# Tuning a minibinder against precorrin-2 dehydrogenase

The target is precorrin-2 dehydrogenase from Actinomycetota, an enzyme of siroheme biosynthesis. The site centres on a helix bearing both hydrophobic and charged side chains, bordered by proline-containing segments, a strand and another helix.

Target sequence: MRNPPLTMTSPTPYPINLNLQNRPVLLVGAGPVAARKSIELLQAGAALTVVAPRAVPAIANHPNLRWHQRPYQRGEVASYRLALTATGHPEIDAQVHQDAEAAGIWVNSADDLPNCNYTLPAITRQGRLQITISTEGQSPAIATWLRKRLDQQIGAEHTALLDLAHETRNEMKTQLGSSESPGWAAALDTTFALLCRGQHPQARIYLRHAVGLDSVGLDQVAAAS

Starting minibinder, 63 residues: MSKKYSYEELVEIFKALLGEDFDKEAPDDMREFIRDYPDFLSDYLNKYYTEERLRELVEEYRR

In silico complex, binder last:
């Protein structure tokens, strides 16, 4: 029997970026789906505990997570800031969900939406740049399709622009006491174009002048765009 | 020193790390993860494993 479709009246989700550094996170399940979740949670800095009777080697032998080799115990989720399940067993997902609701804990159950009180978006990553895509559950296929298109469109020049902007902001704080400037929005297209042509020193000079750091030679850099 | 693993190296490593379950159908296909985000996975492996340890795990799996 198939689950009923999502309704068009579902509330708009509220997107967040969680700081999981050293926060206790529970993962119930230790198969291949759980292993992928564990990789993402560990790269986010979580203090990760996995509970499952059996585990793939990526979890069982991992040097920096704790594996409890046993089934999930009722109420256990309450000790954590965040929970995920990837068990393939709706009865376990339902117990974890019930416990999470009682304790005020956020839980996502892989491929088991009725037992989720938060969802995970599609993500495209390029260095420190992250774009997330959510369709309110309307179409995972559309979300995946858009993610793959963004993967092709966002590349090394975008991360170079982010790195340059970060460097420039830090210099503004040091030299000017503030990283605020009306010059930021107008400068990015030209700076990016220079980076795409491999003209990184020119991009740096142009951006610095546009935000108030330097006054030398910028007419020549801007004309080259 | 950070190593960037090739697609073929990542497949071999994650076969060892997932065991028999690597090729099972799953909602989050590990081959697609490797294909799409090899540098993210290389950073993960460099953070938690030495190259020597990964070779040991791959050789143990091959037996």
């Amino acid at each position: 029997m198939r689950n009923p479709p999502l309704t068009m009246t579902s509330p708009t989700p509220y997107p967040i970026n969680l700081n999981l550094q050293n926060r206790p996170v529970l993962l119930v399940g230790a198969g291949p789906v759980a292993a992928r979740k564990s990789i993402e949670l560990l790269q986010a800095g979580a203090a990760l505990t996995v509970v499952a009777p059996r585990a793939v080697p990526a979890i069982a032998n991992h040097p920096n997570l704790r594996w409890h080799q046993r089934p999930y115990q009722r109420g256990e989720v309450a000790s954590y800031r965040l929970a995920l399940t990837a068990t393939g067993h709706p009865e376990i997902d339902a117990q974890v969900h019930q416990d999470a609701e009682a304790a005020g804990i956020w839980v996502n159950s892989a491929d088991d939406l009725p037992n989720c009180n938060y969802t995970l978006p599609a993500i495209t990553r390029q260095g420190r740049l992250q774009i997330t895509i959510s369709t309110e559950g309307q179409s995972p296929a559309i979300a995946t399709w858009l993610r793959k298109r963004l993967d092709q469109q966002i590349g090394a020049e975008h991360t170079a622009l982010l790195d340059l902007a970060h460097e420039t902001r830090n210099e503004m704080k040091t030299q000017l006491g503030s990283s605020e400037s009306p010059g930021w929005a107008a400068a990015l297209d030209t700076t990016f174009a220079l980076l795409c042509r491999g003209q990184h020193p020119q991009a740096r000079i142009y951006l610095r002048h546009a935000v108030g750091l330097d006054s030398v030679g910028l007419d020549q850099v801007a004309a080259a765009s | 020193m950070s190593k960037k693993y090739s697609y073929e190296e990542l497949v071999e490593i994650f076969k060892a790390l997932l065991g028999e379950d690597f090729d099972k159908e799953a909602p989050d296909d590990m081959r697609e993860f490797i294909r799409d985000y090899p540098d993210f996975l290389s950073d993960y492996l460099n953070k938690y494993y030495t190259e020597e340890r990964l070779r040991e795990l791959v050789e143990e799996y091959r037996r």

All structures and outcomes here come from computational prediction, not from measurement.

At the start, binder F14, F33, L41 and Y44 surround target I39. Binder L17, L18 and D21 cover the patch formed by target P32, V56 and A58, while binder Y48 and Y49 meet the target's H62–N64 loop. Binder E32 and D36 form salt bridges with target R147, and E32 also reaches target K148. Each mutant is made from the working design, the best binder so far, and compared with it.

## L17W and Y37H

With L17W and Y37H, predicted binding is reduced. Binder W17 still touches target A58 but loses the backbone hydrogen bond to it. Binder Y37 lies against target R125 and hydrogen-bonds to R147 and the I123 backbone, whereas the shorter histidine hardly reaches them. Either loss could matter, and new contacts from binder Y61 do not compensate.

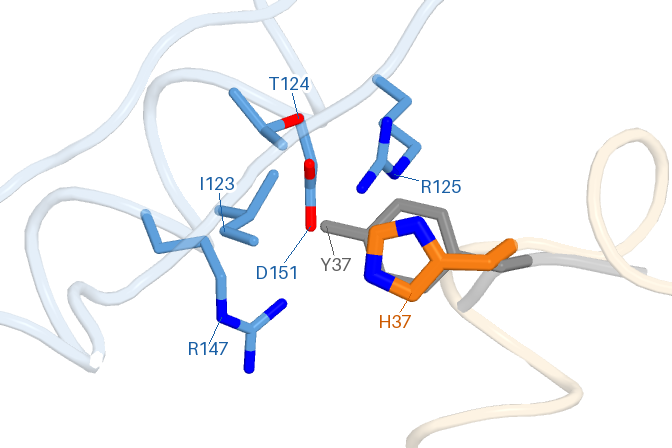
Y37H beside target I123, R125 and R147, with the old side chain gray, the new one orange and target residues blue. Throughout, dashed lines are the polar contacts of just the one model drawn; the text counts only contacts that most of the models share.

## L18V, F33N and Y44R

The L18V, F33N, Y44R mutant underperforms badly in silico. It cannot be placed reliably, so only the old contacts offer clues. Binder L18 touches target V56, and the rings of binder F33 and Y44 flank target I39. Making both polar plausibly uncovers that isoleucine.

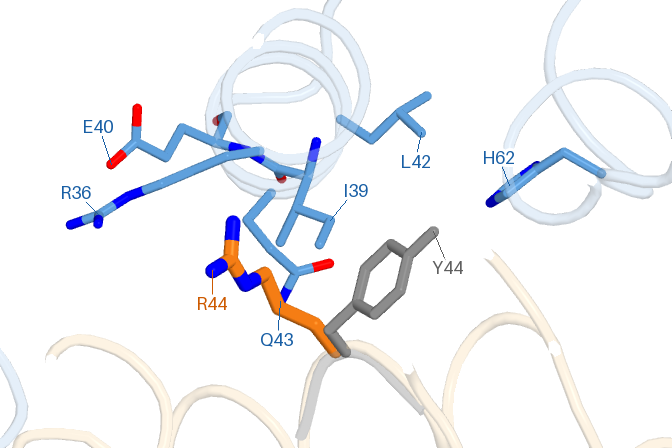
Y44R laid onto the earlier design's pose, near target I39, Q43 and H62.

## P27R and Y49V

P27R with Y49V brings a large predicted loss. In the working design, binder P27 rests on target D111 and binder Y49 on target P63; the mutant has no dependable pose. Proline suits the start of a helix, so replacing it may also disturb the binder's third helix.

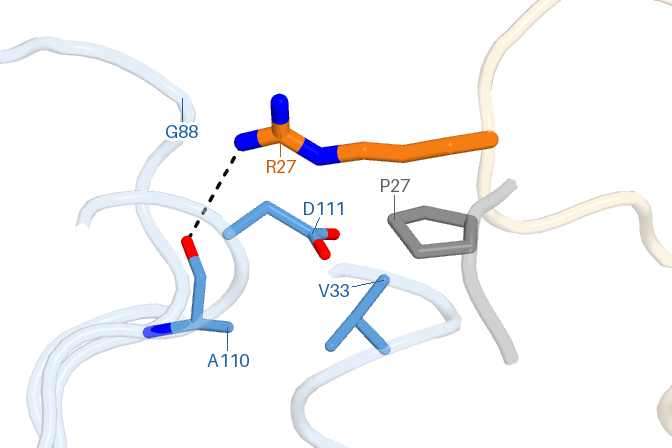
P27R near target V33, A110 and D111.

## A16M, L17R and F33V

Predicted binding falls with A16M, L17R and F33V, and the pose changes. Binder R17 trades target A58 for a salt bridge with E91, while binder V33 meets target H89 instead of R36 and I39. Binder M16 makes no consistent contact. The new charge pair apparently cannot repay the loss of the original fit.

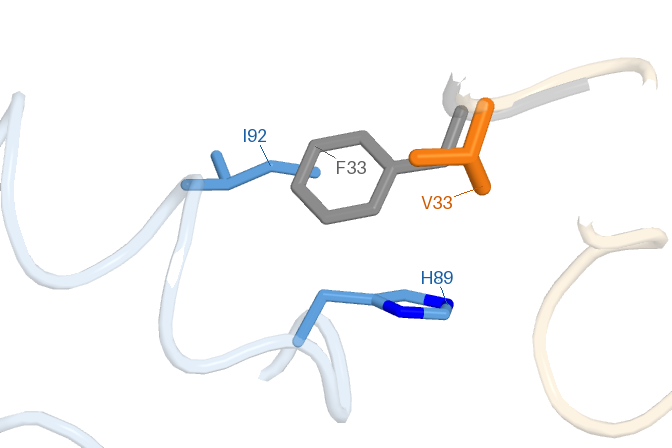
F33V near target H89 and I92, with the old binder laid onto the new pose.

## L17V, L18D, D21N and L41E

Together, L17V, L18D, D21N and L41E sharply reduce predicted binding. No reliable pose emerges. Binder L18 and L41 ordinarily face target V56 and I39, respectively, and burying carboxylates against such hydrocarbon is probably costly, though the other mutations may contribute.

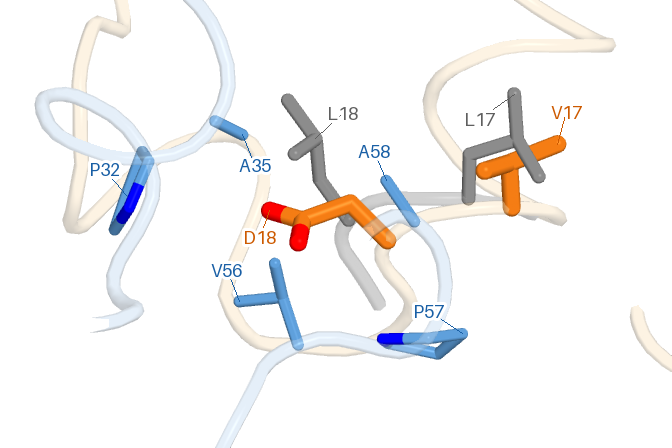
L18D and L17V laid onto the earlier design's pose, near target P32, V56 and A58.

## L17F, E32M, F33S and K47N

A large predicted loss follows L17F, E32M, F33S and K47N, leaving the placement uncertain. Methionine cannot keep binder E32's salt bridges, and serine offers little of binder F33's cover over target R36 and I39. Binder L17 contacts target A58, while binder K47 is peripheral. The effects cannot be separated.

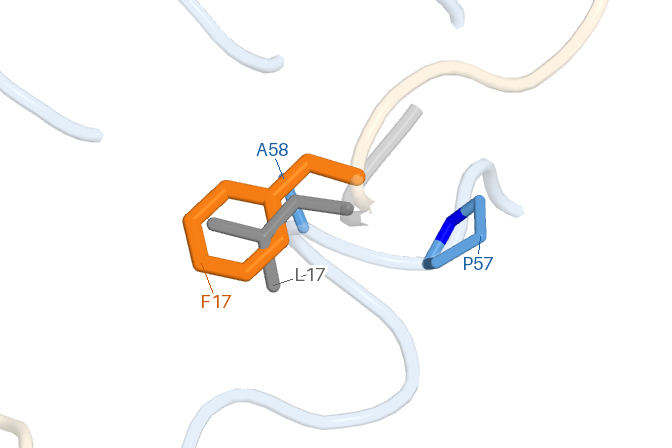
L17F beside target P57 and A58.

## Y49L

Y49L alone underperforms in silico. The binder's tyrosine lies against target P63, which leucine only grazes. Aromatic rings pair well with proline, and losing that pairing is the likely cost, despite extra packing between binder Y44 and target H62.

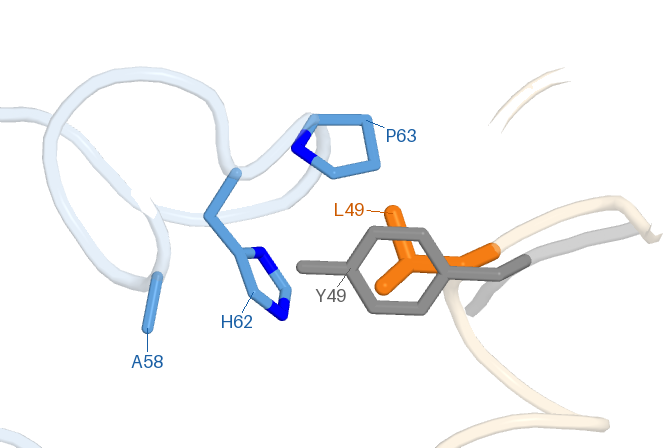
Y49L near target A58, H62 and P63.

## D21Y

D21Y leaves predicted binding essentially unchanged and is not kept. Tyrosine touches target P32 and V56 just as aspartate does, so the ring seems to add little. Elsewhere, binder Y48 loses its hydrogen bond to the target's L42 backbone.

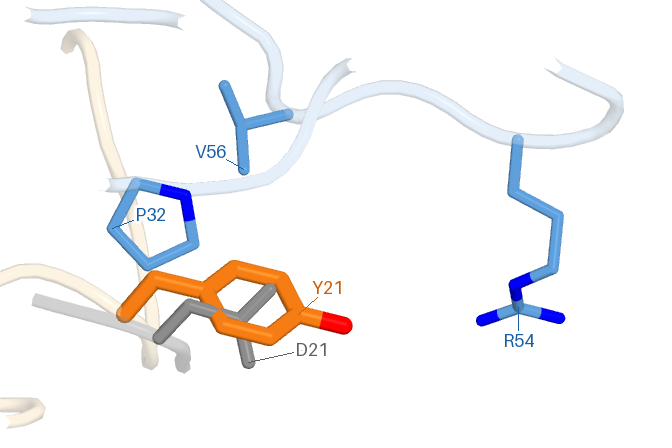
D21Y beside target P32, R54 and V56.

## A26Y, F33D and Y48N

Predicted binding is greatly reduced by A26Y, F33D and Y48N. Without a trustworthy pose, the cause is conjecture. The binder loses one ring against target R36 and I39 and another against L42, H62 and N64, while adding bulk where its A26 just brushes target V33.

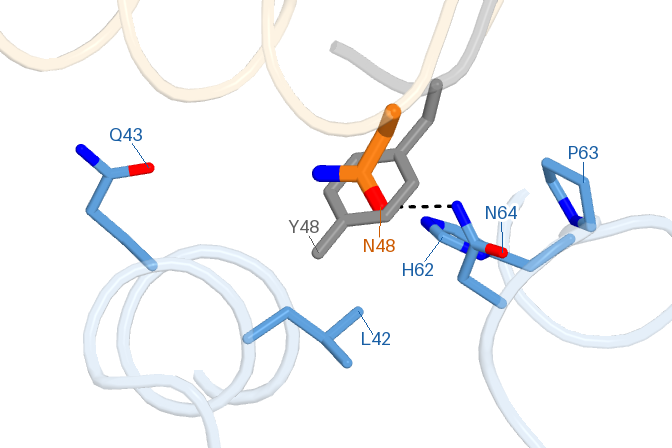
Y48N near target L42, H62 and N64.

## F40Y, D43G and Y44R

The F40Y, D43G, Y44R mutant also suffers a heavy predicted loss, and its position is unresolved. Arginine removes the ring covering target I39, and tyrosine adds a hydroxyl where binder F40 meets target E40, Q43 and R125. Binder D43 scarcely contacts the target, but glycine could loosen the fourth helix, which carries all these positions.

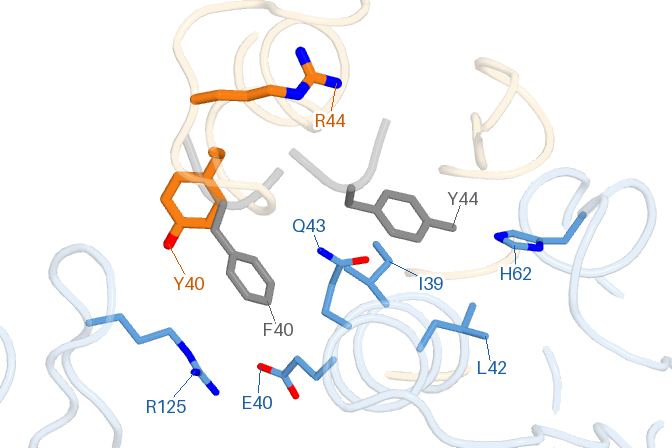
Y44R and F40Y laid onto the earlier design's pose, near target I39, Q43, H62 and R125.

## F40Y and L41W

Pairing F40Y with L41W reduces predicted binding, again without a credible pose. Both mutations enlarge binder side chains already in contact around target I39 and E40, so crowding is a reasonable guess.

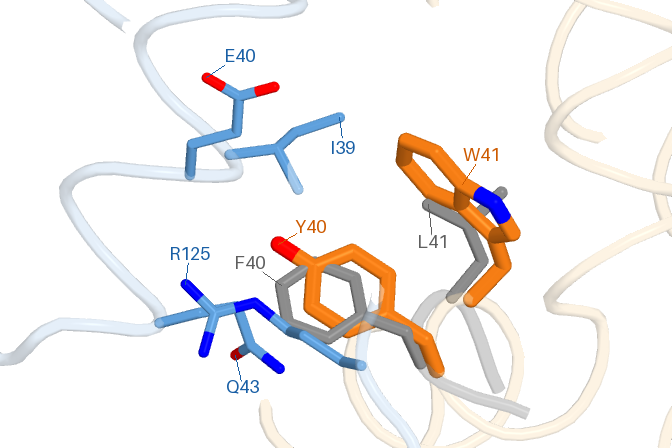
F40Y and L41W near target I39, E40, Q43 and R125.

## L17F, D36W and F40Q

L17F, D36W and F40Q underperform together in silico. Binder F17 preserves the contacts with target A58, which points suspicion elsewhere. Binder W36 exchanges the salt bridge to target R147 for packing against K148 and D151, and binder Y37 loses its hydrogen bond to that arginine. Binder Q40 replaces broad aromatic contact with a backbone hydrogen bond to target Q43.

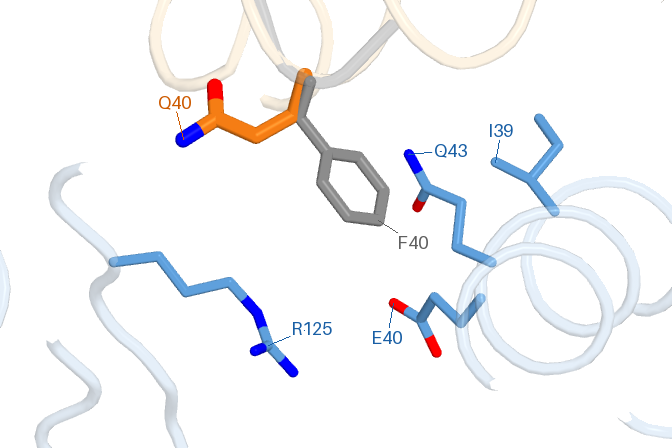
F40Q near target I39, E40, Q43 and R125.

## D28W, F33D, F40M and K47T

Predicted binding holds about level with D28W, F33D, F40M and K47T, so the starting sequence remains the working design. Binder W28 adds contact with target P32, binder D33 forms a salt bridge with target R36, and binder M40 shifts onto target I39; binder T47 stays marginal. These may offset lost contacts with target V56 and R147. In this combination, at least, binder position 33 can do without a ring.

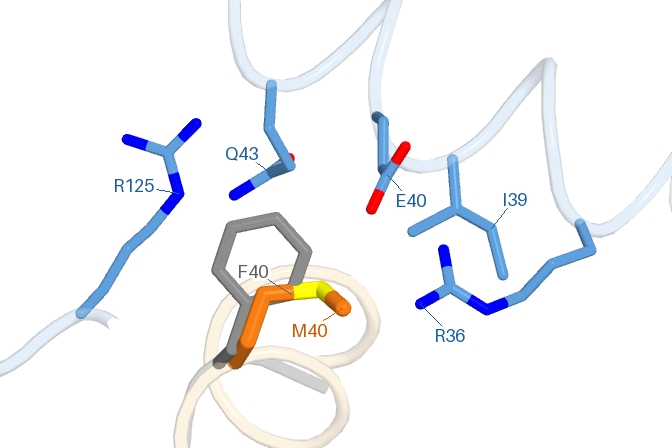
F40M near target I39, E40, Q43 and R125.

## L18F and D39N

L18F with D39N outperforms the working design in silico, and both are carried forward. Where leucine touches target V56, binder F18 spreads across target P32, A35 and A58, small nonpolar residues that leave room for a ring. That is the likelier explanation, since binder position 39 has no persistent contact before or after, but neither mutation is tested alone.

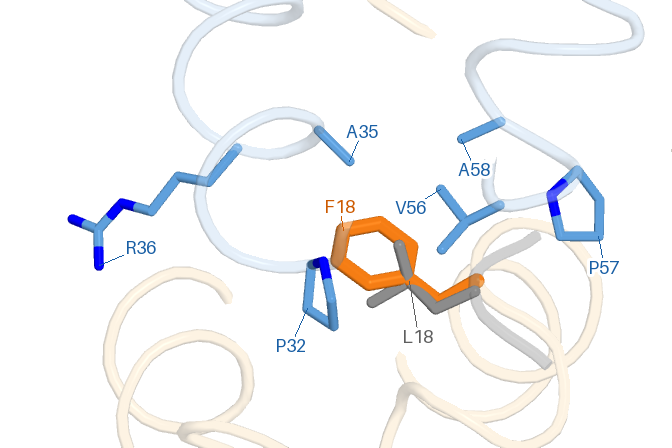
L18F among target P32, A35, V56 and A58.

## F33Y

F33Y gives a predicted gain and is kept. In the working design, binder F33 now lies against target R36 and E40. Tyrosine retains the arginine contact and hydrogen-bonds to the glutamate, suggesting that a ring with a polar tip suits this charged stretch.

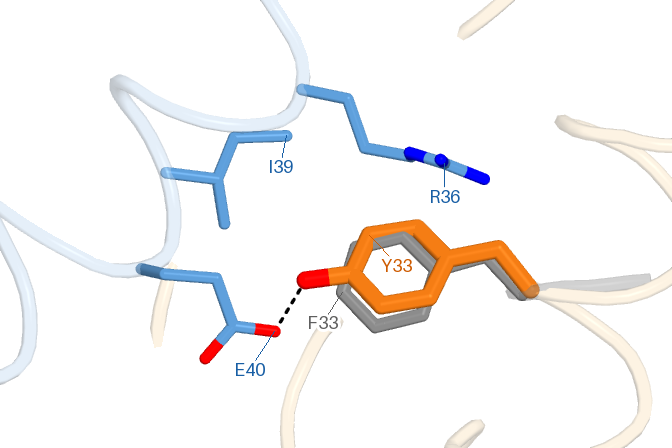
F33Y beside target R36, I39 and E40.

## Y44H and Y48N

The result of Y44H with Y48N is a predicted loss. Binder H44 contacts target I39, L42 and Q43 but lacks tyrosine's hydrogen bond to H62. Binder N48 touches target H62 and hydrogen-bonds to N64, yet gives up L42. The new polar contacts, including one from binder D43 to target Q43, seem a poor exchange for the larger rings.

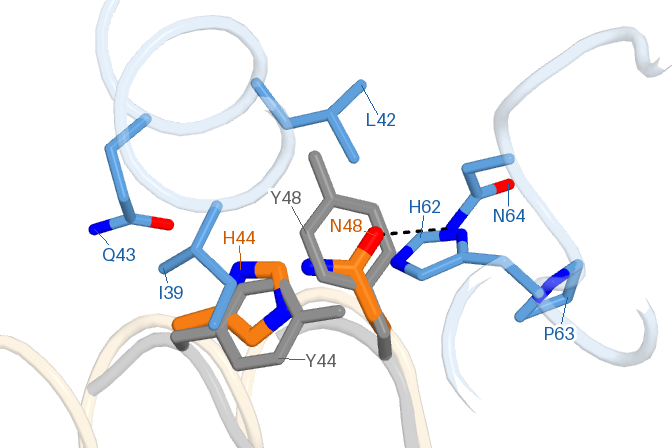
Y44H and Y48N near target I39, L42, H62 and N64.

## F14M, D21A, M30N and Y48F

Predicted binding improves with F14M, D21A, M30N and Y48F, and all enter the working design. Binder N30 hydrogen-bonds to target R36, which methionine only skims. Binder F48 keeps the packing against target L42, H62 and N64 without the hydroxyl's hydrogen bond. Meanwhile binder M14 withdraws from target I39, binder A21 keeps only target P32, and binder E32 and Y37 lose contacts with target R147 and R125, respectively. The bond to R36 may outweigh these losses, but its contribution is not isolated.

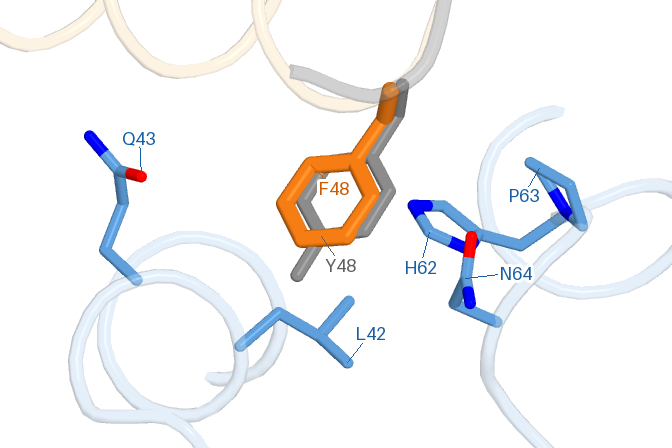
Y48F beside target L42, H62 and N64.

## A26G, R31L and L57M

A26G, R31L and L57M yield a predicted gain and are retained. None of these binder positions holds a stable contact with the target before or after, so the contacts do not explain the result.

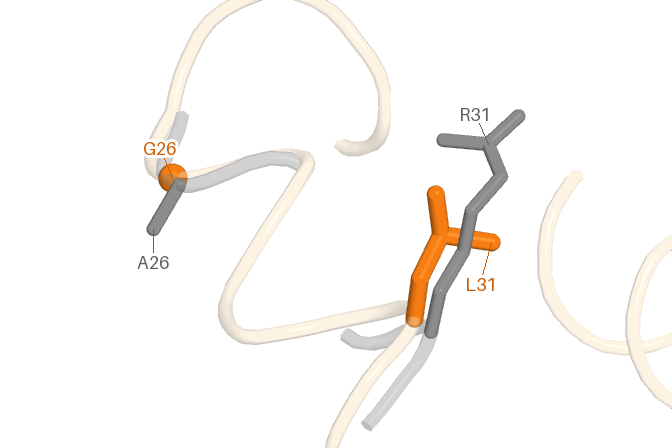
A26G and R31L, with no target residue close enough to draw.

## The final design and what the target wants

The best design combines F14M, L18F, D21A, A26G, M30N, R31L, F33Y, D39N, Y48F and L57M. It far outperforms the start in silico, with a confidently predicted interface.

Final sequence: MSKKYSYEELVEIMKALFGEAFDKEGPDDNLEYIRDYPNFLSDYLNKFYTEERLREMVEEYRR

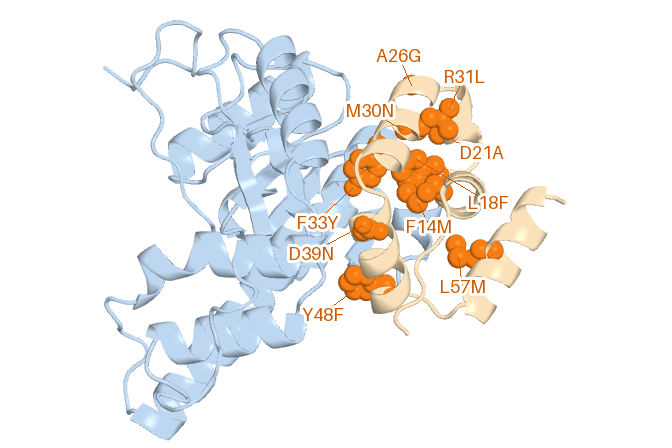
The final complex, with the target pale blue, the binder pale orange and side chains that differ from the start as orange spheres.

The predictions favor a hydrophobic face on the binder's fourth helix, where F40, L41, Y44 and F48 cover target I39, L42, Q43 and the H62–N64 loop. Binder Y44 supplies both packing and a hydrogen bond, whereas a ring alone appears sufficient at 48, and tyrosine is preferred to leucine at 49. Binder L17 holds target A58 through packing and a backbone hydrogen bond, with binder F18 covering the adjoining nonpolar patch.

Around this core, the predictions favor matched polar partners. Binder N30 and Y33 engage target R36, although the tyrosine's bond to target E40 is absent from the final model. Binder E32 and D36 pair with target K148 and R147, respectively, and binder Y37 reaches the target's I123 backbone.

The changes to avoid, judged mostly from combined mutations, are charges at binder positions 18, 41 and 44, extra bulk at 40 and 41, and smaller polar replacements for the rings at 37, 40, 44 and 48.